The target was a protein of the AsnC family, a group of prokaryotic transcriptional regulators, and the sequence used may represent a single domain. Its binding site combined helical, strand and loop residues and was rich in acidic side chains.

The target sequence was: MVRAYTVIDTGAGTSTAVCESIRALDGVAEAHVVGGEFDIVAELEGDHTHDLQRTLTAGIRTIEDVGTTRTYVCLE

The starting antibody Fv was: VH: EVQLLESGGGLVQPGGSLRLSCAASGFTFSEYRMSWVRQAPGKGLEWVSAITPTGGYTYYADSVKGRFTISRDNSKNTLYLQMNSLRAEDTAVYYCAKILWGLSYWGQGTLVTVSS VL: DIQMTQSPSSLSASVGDRVTITCRASQSVVIYLNWYQQKPGKAPKLLIYAADSLKSGVPSRFSGSGSGTDFTLTISSLQPEDFATYYCQQSLAMSLRTFGQGTKVEIK

Computed backbone of the complex, before any changes:
């Protein structure tokens, strides 16, 4: 299993609905609305690194009101 | 190897209750989302419920909302389905499944029969 | 709700035939479409995830294609062990995870 964490900005007032959509995707283990620089943190999982990339590009980034994302692949 | 073993099925009258269990081994249970899927005799697959790794979020098909409760005990590597107010249309084989891009591994199922 | 419609409901084919099964979603599921095989008396098994990704251990004669609303499972050369029922499933949203009605494949 491979894992990553991604932080996501959302459009104003949209973080709860966007987080619900992210949480429901295949390849997302957990997702939470957070305080700070970003609005959402998500834990990504897959069998292979390209599964993580597909979750990000075909899943998260296709959701309306998703802005900037930054992704950190787990090395351990 | 991944193993999922369902138990707790049986015969119950309409309006009754059952609790299904799914014992998991061969993987770190607490890291994965889990699901229940059912199949009525001679029919197709119907998704029932899912739960996040921590148990913080749960999801239900409309046909079971308010009657069924999914839960997990990560210290026992066990998934549960509490089924209340059972109806004849709940008669099915119930499978537990591990989620990782789709339902990646399935148990062998446990039969629930709801009949007078 | 996202409704999944499979076509055909059943088919008969000979060993060595190319078999195509289609799945249509009532609204876009992007690539969140999975295919399962179920043999009589057994639990389903995952064949293809994310529209076209082959699950480890699945024979290369199985392939998936499509995106959005229209998806295809292809068996390039049907084998006797491929007698089974095949299901598509959308997995775009957890509360809308629905299966197609199934396609039964019979070997002549």
């Amino acid at each position: 299993m491979v894992r990553a964490y991604t932080v996501i900005d959302t459009g104003a007032g949209t973080s709860t609905a966007v987080c619900e959509s992210i949480r429901a995707l295949d390849g997302v283990a957990e997702a939470h609305v957070v305080g700070g620089e970003f609005d959402i943190v998500a834990e990504l999982e897959g069998d292979h690194t390209h599964d993580l990339q597909r979750t990000l590009t075909a899943g998260i980034r296709t959701i309306e009101d998703v802005g900037t994302t930054r992704t950190y692949v787990c090395l351990e | 190897e991944v193993q999922l073993l369902e138990s707790g099925g049986g015969l119950v009258q309409p309006g009754g209750s059952l609790r299904l269990s799914c014992a998991a081994s061969g993987f770190t249970f607490s890291e994965y989302r889990m699901s229940w899927v059912r199949q009525a005799p001679g029919k197709g697959l119907e998704w029932v419920s899912a739960i996040t790794p921590t148990g913080g979020y749960t999801y239900y098909a409309d046909s079971v909302k308010g009657r069924f409760t999914i839960s997990r005990d990560n210290s026992k590597n066990t998934l549960y389905l509490q089924m209340n107010s059972l109806r004849a249309e709940d008669t099915a084989v119930y499978y537990c499944a591990k989620i990782l891009w789709g339902l990646s591994y399935w148990g062998q199922g446990t039969l629930v029969t709801v009949s007078s | 709700d996202i409704q999944m419609t499979q076509s055909p409901s059943s088919l008969s084919a000979s060993v060595g035939d190319r078999v195509t099964i289609t799945c249509r979603a009532s609204q876009s599921v992007v690539i969140y479409l999975n295919w399962y095989q179920q043999k009589p008396g057994k639990a389903p098994k995952l064949l293809i995830y994310a529209a076209d990704s082959l699950k480890s251990g699945v024979p290369s004669r199985f392939s998936g294609s499509g995106s959005g609303t229209d998806f295809t499972l292809t068996i390039s050369s049907l084998q006797p062990e491929d007698f089974a029922t095949y299901y598509c499933q959308q997995s775009l949203a957890m509360s809308l995870r629905t299966f197609g009605q199934g396609t039964k494949v019979e070997i002549k």

Binder residues are marked HC (heavy chain) or LC (light chain) and numbered sequentially along each chain; unmarked residues belong to the target. All structures and binding outcomes were computational predictions, and none was measured. Each step introduced mutations into the best design so far, termed the reference, and was compared with it.

The first step, LC p.Tyr32Glu/p.Ala93Ser, replaced a tyrosine lying against Leu25, Asp26 and Gly59 and an alanine that grazed Ala24. It was computed to be strongly unfavorable. The serine remained peripheral, but the glutamate gave up the ring's packing and placed a negative charge near Asp26, a likely source of repulsion.

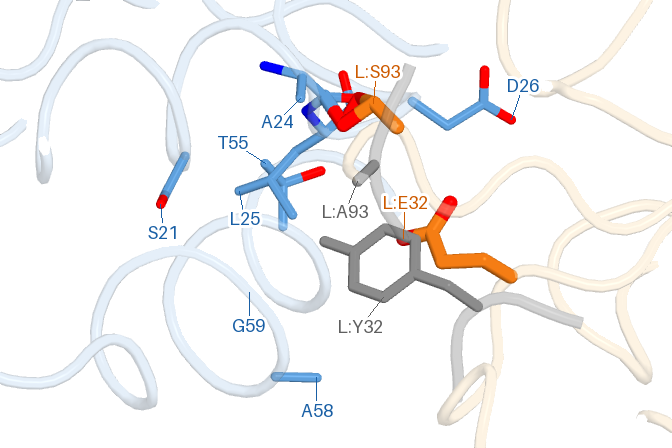
LC p.Tyr32Glu/p.Ala93Ser near Ala24, Leu25, Asp26 and Gly59, with old side chains in gray, new ones in orange and target residues in blue. The close-ups each come from a single predicted structure, whose polar contacts are dashed; a bond that most other predictions lack is treated as absent in the text.

Step 2 combined HC p.Gly102Asn with LC p.Val30Leu. The glycine had hydrogen bonded to Asp26 through its backbone, while the valine only brushed Ala58. A large predicted loss followed. The asparagine reached Asp47 and Asp51, but the backbone bond disappeared, as did the links from HC Arg33 and LC Asn34 to the Asp26 side chain. The leucine stayed marginal, so disruption around Asp26 seemed the likelier cause.

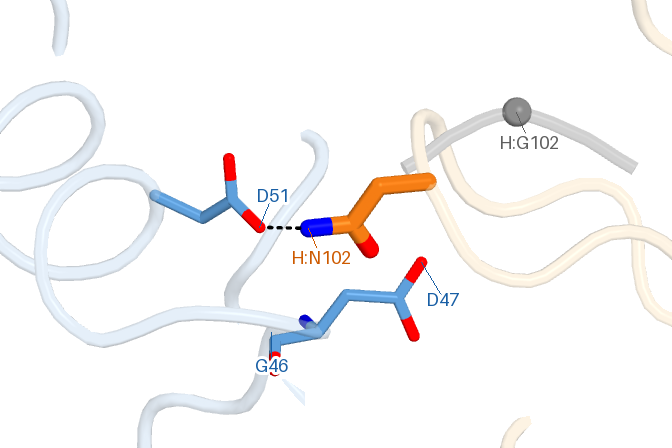
HC p.Gly102Asn near Gly46, Asp47 and Asp51, with the old binder laid onto the new pose.

In step 3, HC p.Tyr57Trp/p.Tyr59Asp altered two tyrosines, the former packing against and hydrogen bonding to Arg23, the latter scarcely reaching it. The predicted effect was neutral, and the reference was retained. Tryptophan kept the packing without the hydrogen bond, and aspartate made no steady contact, suggesting some tolerance at this edge.

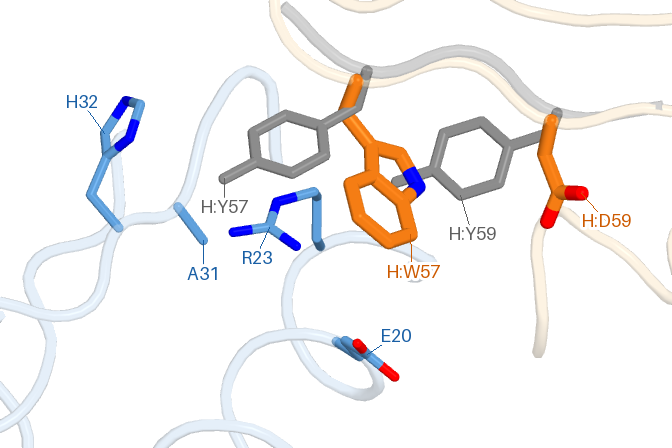
HC p.Tyr57Trp/p.Tyr59Asp near Glu20 and Arg23.

HC p.Tyr32Val/p.Gly102Tyr, in step 4, changed the ring resting on Met1 and the glycine bonded to Asp26. The variant came out far behind in the prediction. Valine lost touch with Met1, and the new tyrosine lay along Glu45, Gly46 and Asp47 without the bond to Asp26. Its bulk may also have displaced neighbors, since LC Lys55 lost its salt bridge to Asp47.

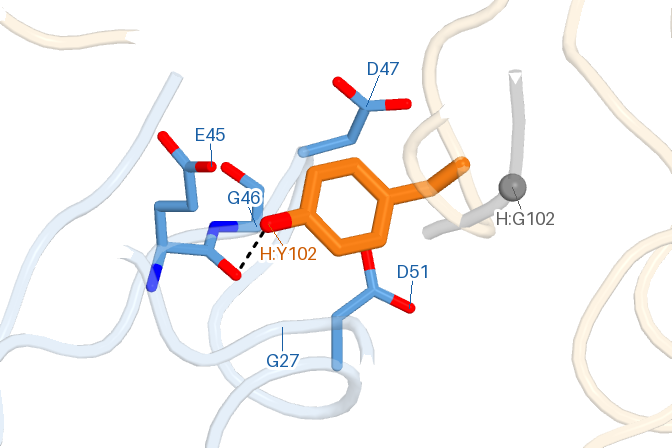
HC p.Gly102Tyr near Glu45, Gly46 and Asp47, with the old binder laid onto the new pose.

Step 5 joined HC p.Gly102Arg to LC p.Tyr32Val/p.Ser53Asp, affecting the same glycine, the tyrosine over Leu25, Asp26 and Gly59, and a serine hydrogen bonded to Arg54. This was predicted to destabilize the complex severely. No reliable pose emerged, so the loss could not be traced to particular contacts.

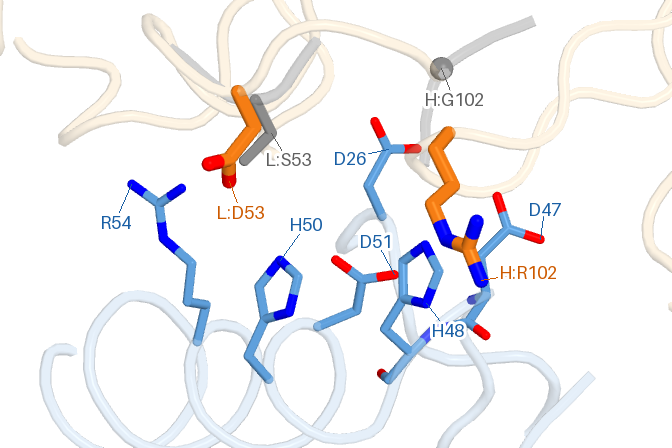
HC p.Gly102Arg and LC p.Ser53Asp near Asp26, Asp51 and Arg54, with the variant laid onto the earlier design's pose.

Step 6, HC p.Tyr32Phe/p.Leu100Phe, concerned the tyrosine on Met1 and a leucine lying along Glu45, Gly46 and Asp47. It gave a predicted gain and became the reference. Both phenylalanines packed against Met1, HC Phe100 kept the leucine's partners, and HC Trp101 acquired a hydrogen bond to the Glu45 backbone. Fuller nonpolar cover of the methionine plausibly outweighed the losses, which included the salt bridge from HC Arg33 to Asp26.

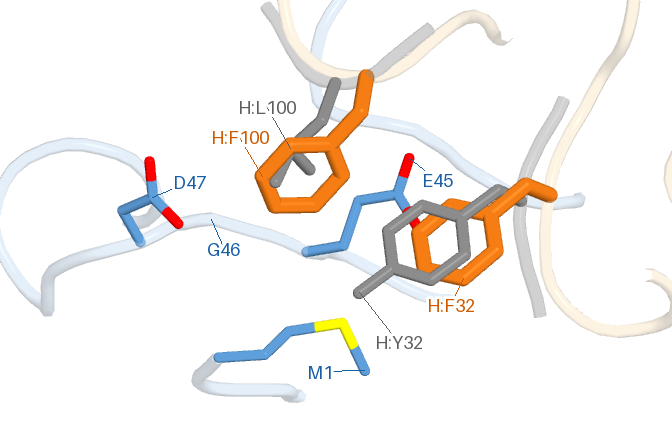
HC p.Tyr32Phe/p.Leu100Phe near Met1, Glu45, Gly46 and Asp47.

Step 7 paired HC p.Trp101Tyr with LC p.Ser91Val. The tryptophan had contacted Asp26, Gly27, Asp51 and the Glu45 backbone, and the serine had hydrogen bonded to Asp26. The predicted effect was strongly negative. Tyrosine found new hydrogen bonds to Asp51 and Thr55 but left Asp26, which valine could only pack against. The carboxylate may thus have lost both cover and a polar partner.

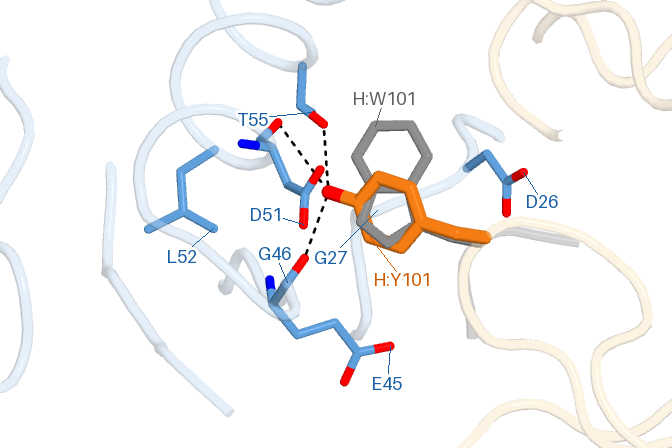
HC p.Trp101Tyr near Asp26, Gly27, Glu45, Asp51 and Thr55.

In step 8, HC p.Arg33Tyr/p.Trp101Ser and LC p.Ala50Gln replaced that tryptophan, an arginine bonded to the backbone of Arg23, Leu25 and Val28, and an alanine whose backbone bonded to Arg54. The combination was computed to be highly unfavorable and could not be placed with confidence. Removing two large central side chains together was a plausible cause.

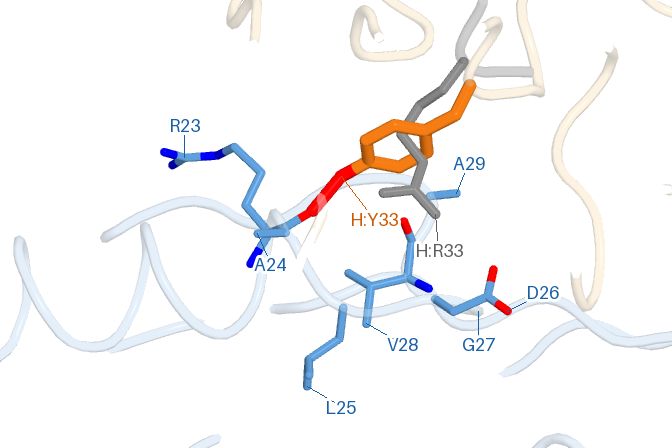
HC p.Arg33Tyr near Arg23, Leu25, Asp26 and Val28.

Step 9, HC p.Phe100Tyr with LC p.Ser91Lys, changed the ring spanning Met1 and Glu45 to Asp47, along with the serine bonded to Asp26. The prediction put it far behind. Tyrosine added hydrogen bonds to Gly46 and Asp47, and lysine formed a salt bridge with Asp26, so the contacts did not explain the result. Burying a long, charged side chain may have been costly.

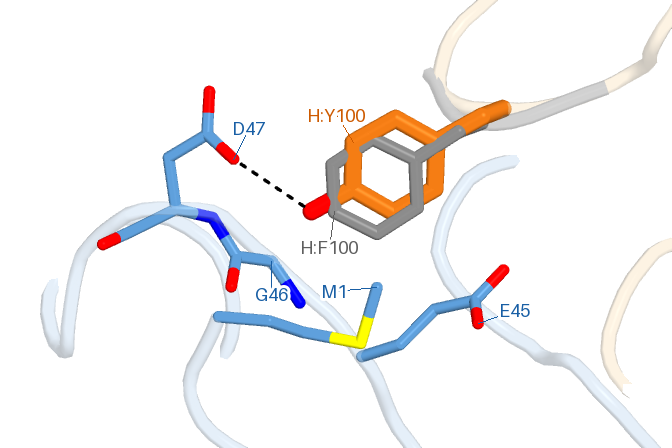
HC p.Phe100Tyr near Met1, Glu45, Gly46 and Asp47.

HC p.Arg33Phe and LC p.Arg97Phe made up step 10. The HC arginine had held the backbone of Arg23, Leu25 and Val28; the LC arginine had bonded to the Ala24 backbone and paired with Asp26. The predicted loss was large, with no dependable pose. Phenylalanine side chains cannot donate hydrogen bonds, which probably left this stretch of backbone without an anchor.

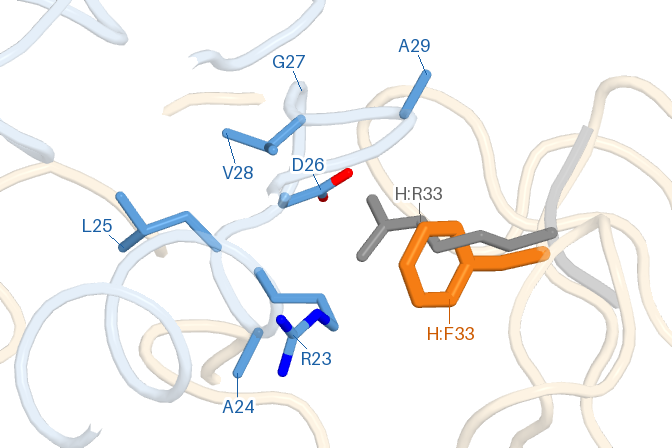
HC p.Arg33Phe near Arg23, Leu25, Asp26 and Val28.

Step 11, HC p.Glu31Trp/p.Phe100Leu, replaced a glutamate salt-bridged to Arg3 and returned the phenylalanine on Met1 and Glu45 to Asp47 to leucine. It was predicted to destabilize the complex. Tryptophan packed against Met1 and Arg3 without the charge pairing, while leucine no longer reached Met1 or Asp47. Either change could have been responsible.

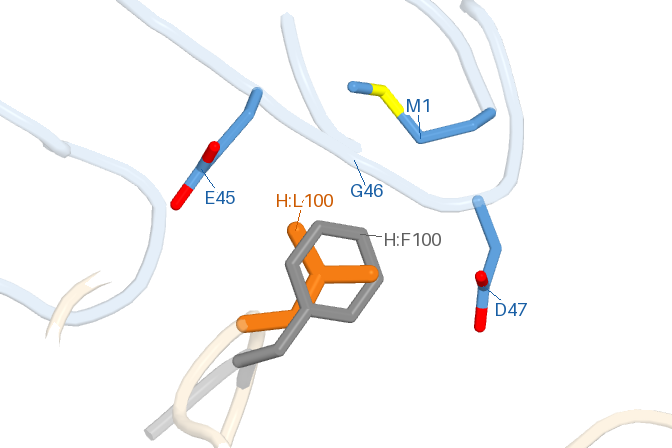
HC p.Phe100Leu near Met1, Glu45, Gly46 and Asp47.

In step 12, LC p.Ala93Ser/p.Arg97Trp revisited the alanine beside Ala24 and the arginine that engaged Ala24 and Asp26. This variant came out ahead in the prediction and was adopted as the reference. Both new residues made only glancing contact, and LC Asn34 lost its bond to Asp26. However, HC Arg33 regained its salt bridge to Asp26, and the backbones of HC Trp101 and LC Met94 bonded to Asp26 and Ala24, respectively. The benefit therefore appeared indirect, and it suggested that HC Arg33 had been the more serious loss in step 10.

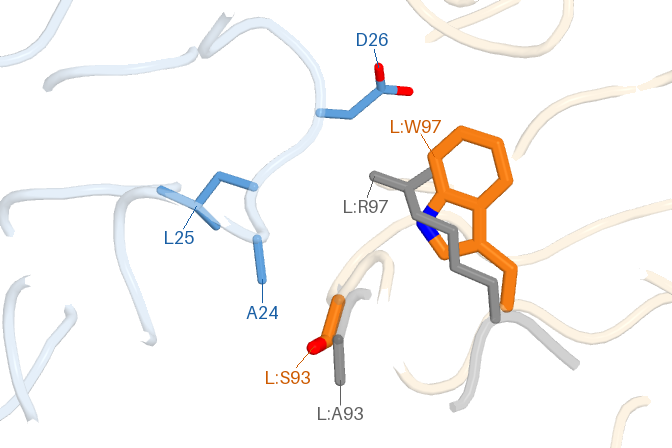
LC p.Ala93Ser/p.Arg97Trp near Ala24, Leu25 and Asp26.

Step 13 combined HC p.Pro53Leu with LC p.Val30Ile/p.Ser95Gly. The proline had rested on Ala29 and Glu30 and the valine on Ala58, whereas the serine had no steady partner. The predicted effect was positive, and all three mutations were carried forward. Leucine kept the proline's partners, isoleucine skimmed Ala58 and Thr62, and glycine made no lasting contact. HC Thr54 lost its hydrogen bonds to Glu30 and HC Arg33 its salt bridge, so the contacts left the gain unexplained.

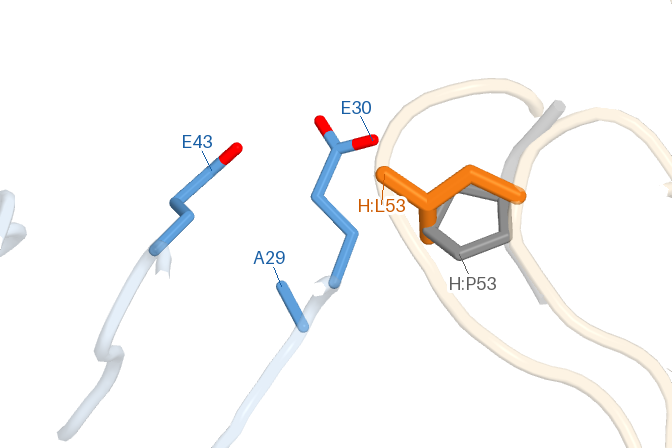
HC p.Pro53Leu near Ala29 and Glu30.

Step 14, HC p.Gly102Tyr with LC p.Tyr32Phe, returned to the glycine bonded to Asp26 and the tyrosine covering Leu25, Asp26 and Gly59. It was computed to be very unfavorable. Phenylalanine retained similar packing, exchanging Leu25 for Ala58, but the new tyrosine bonded to Asp47, and the backbone bonds from HC positions 101 and 102 to Asp26 both vanished. As in steps 2 and 4, a side chain here seemed to disturb the loop's hold on Asp26.

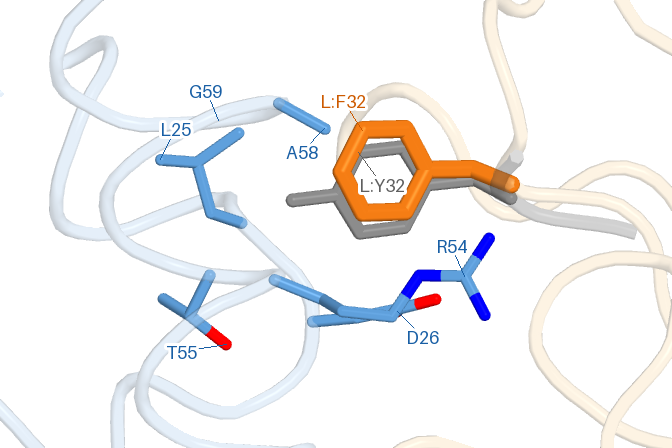
LC p.Tyr32Phe near Leu25, Asp26, Ala58 and Gly59.

LC p.Ser91Asp/p.Ser93Asn, in step 15, altered one serine that packed against and bonded to Asp26 and another at the fringe of Ala24. The result was a large predicted loss. Asparagine stayed peripheral, while aspartate set a like charge against Asp26 in place of the hydrogen bond, probably repelling it.

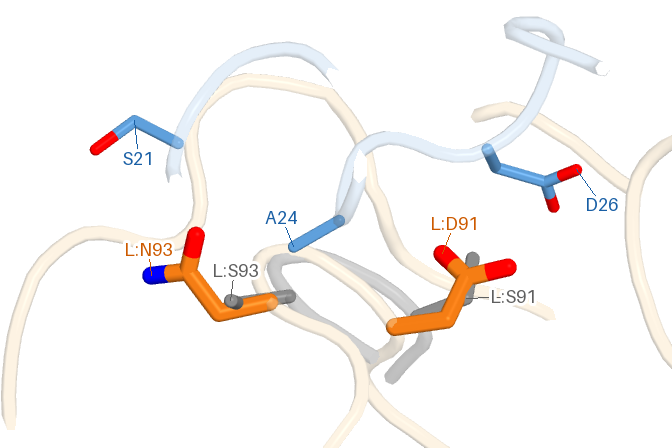
LC p.Ser91Asp/p.Ser93Asn near Ala24 and Asp26.

Step 16 coupled HC p.Tyr57Gln, at the tyrosine engaging Arg23, with LC p.Ala50Thr, at the alanine whose backbone bonded to Arg54. The design came out behind in the prediction. Glutamine preserved both kinds of contact with Arg23 and threonine added contacts with Arg54, leaving no clear explanation. An aromatic face may suit Arg23 better, consistent with the tolerance of tryptophan in step 3.

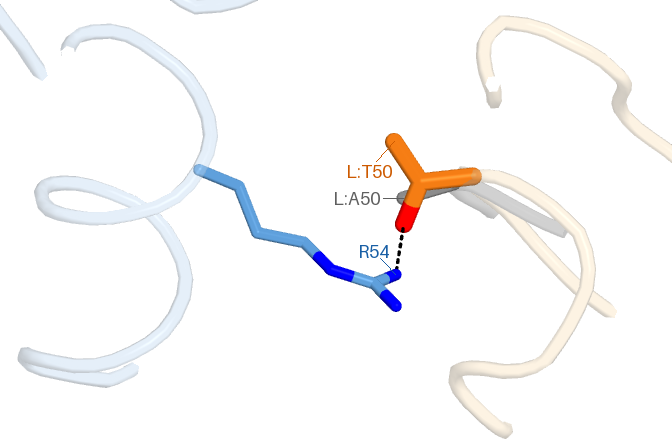
LC p.Ala50Thr beside Arg54.

In step 17, HC p.Leu53Val/p.Tyr59Arg and LC p.Ser91Glu changed the leucine on Ala29 and Glu30, the tyrosine grazing Arg23 and the serine bonded to Asp26. The predicted effect was strongly negative, and no trustworthy pose was obtained. Repulsion between the glutamate and Asp26 would fit step 15, although the other mutations may have contributed.

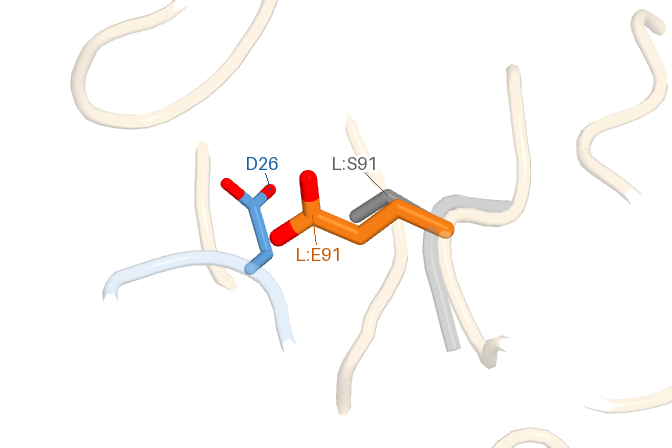
LC p.Ser91Glu beside Asp26, with the variant laid onto the earlier design's pose.

The best design was therefore that of step 13, carrying HC p.Tyr32Phe/p.Pro53Leu/p.Leu100Phe and LC p.Val30Ile/p.Ala93Ser/p.Ser95Gly/p.Arg97Trp. It came out far ahead of the starting design in the prediction, with a confidently modelled interface.

Its sequence was: VH: EVQLLESGGGLVQPGGSLRLSCAASGFTFSEFRMSWVRQAPGKGLEWVSAITLTGGYTYYADSVKGRFTISRDNSKNTLYLQMNSLRAEDTAVYYCAKIFWGLSYWGQGTLVTVSS VL: DIQMTQSPSSLSASVGDRVTITCRASQSVIIYLNWYQQKPGKAPKLLIYAADSLKSGVPSRFSGSGSGTDFTLTISSLQPEDFATYYCQQSLSMGLWTFGQGTKVEIK

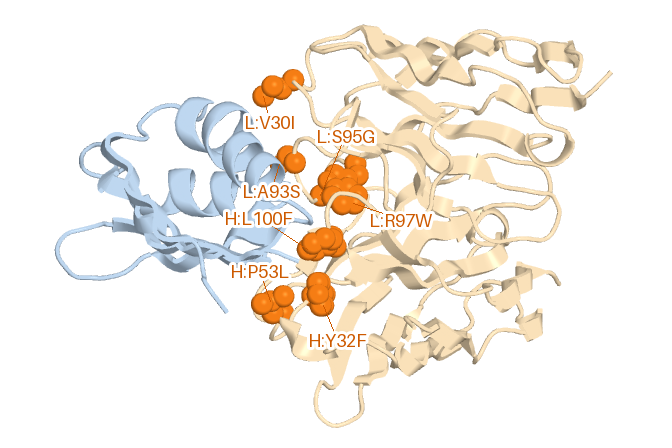
The whole final complex, with the target in pale blue, the binder in pale orange and side chains that differ from the start as orange spheres.

Overall, the predictions favored a binder organized around Asp26 and its neighboring backbone, although the grouped mutations made each assignment an inference. The core called for arginine at HC 33 to bond to that backbone, tryptophan at HC 101 and tyrosine at LC 32 to cover the loop, glycine at HC 102 to offer a backbone hydrogen bond, and a small hydroxyl-bearing serine at LC 91. Around it, the favored design placed phenylalanines at HC 32 and 100 against Met1, leucine at HC 53 on Ala29 and Glu30, and an aromatic ring at HC 57 against Arg23. It also kept the charge pairs of HC Glu31 with Arg3, LC Asp52 with Arg54 and LC Lys55 with Asp47, while LC 97 accepted tryptophan. The predictions argued against acidic residues near Asp26, any of the side chains tried at HC 102, and trading the core contacts for additional polar bonds elsewhere.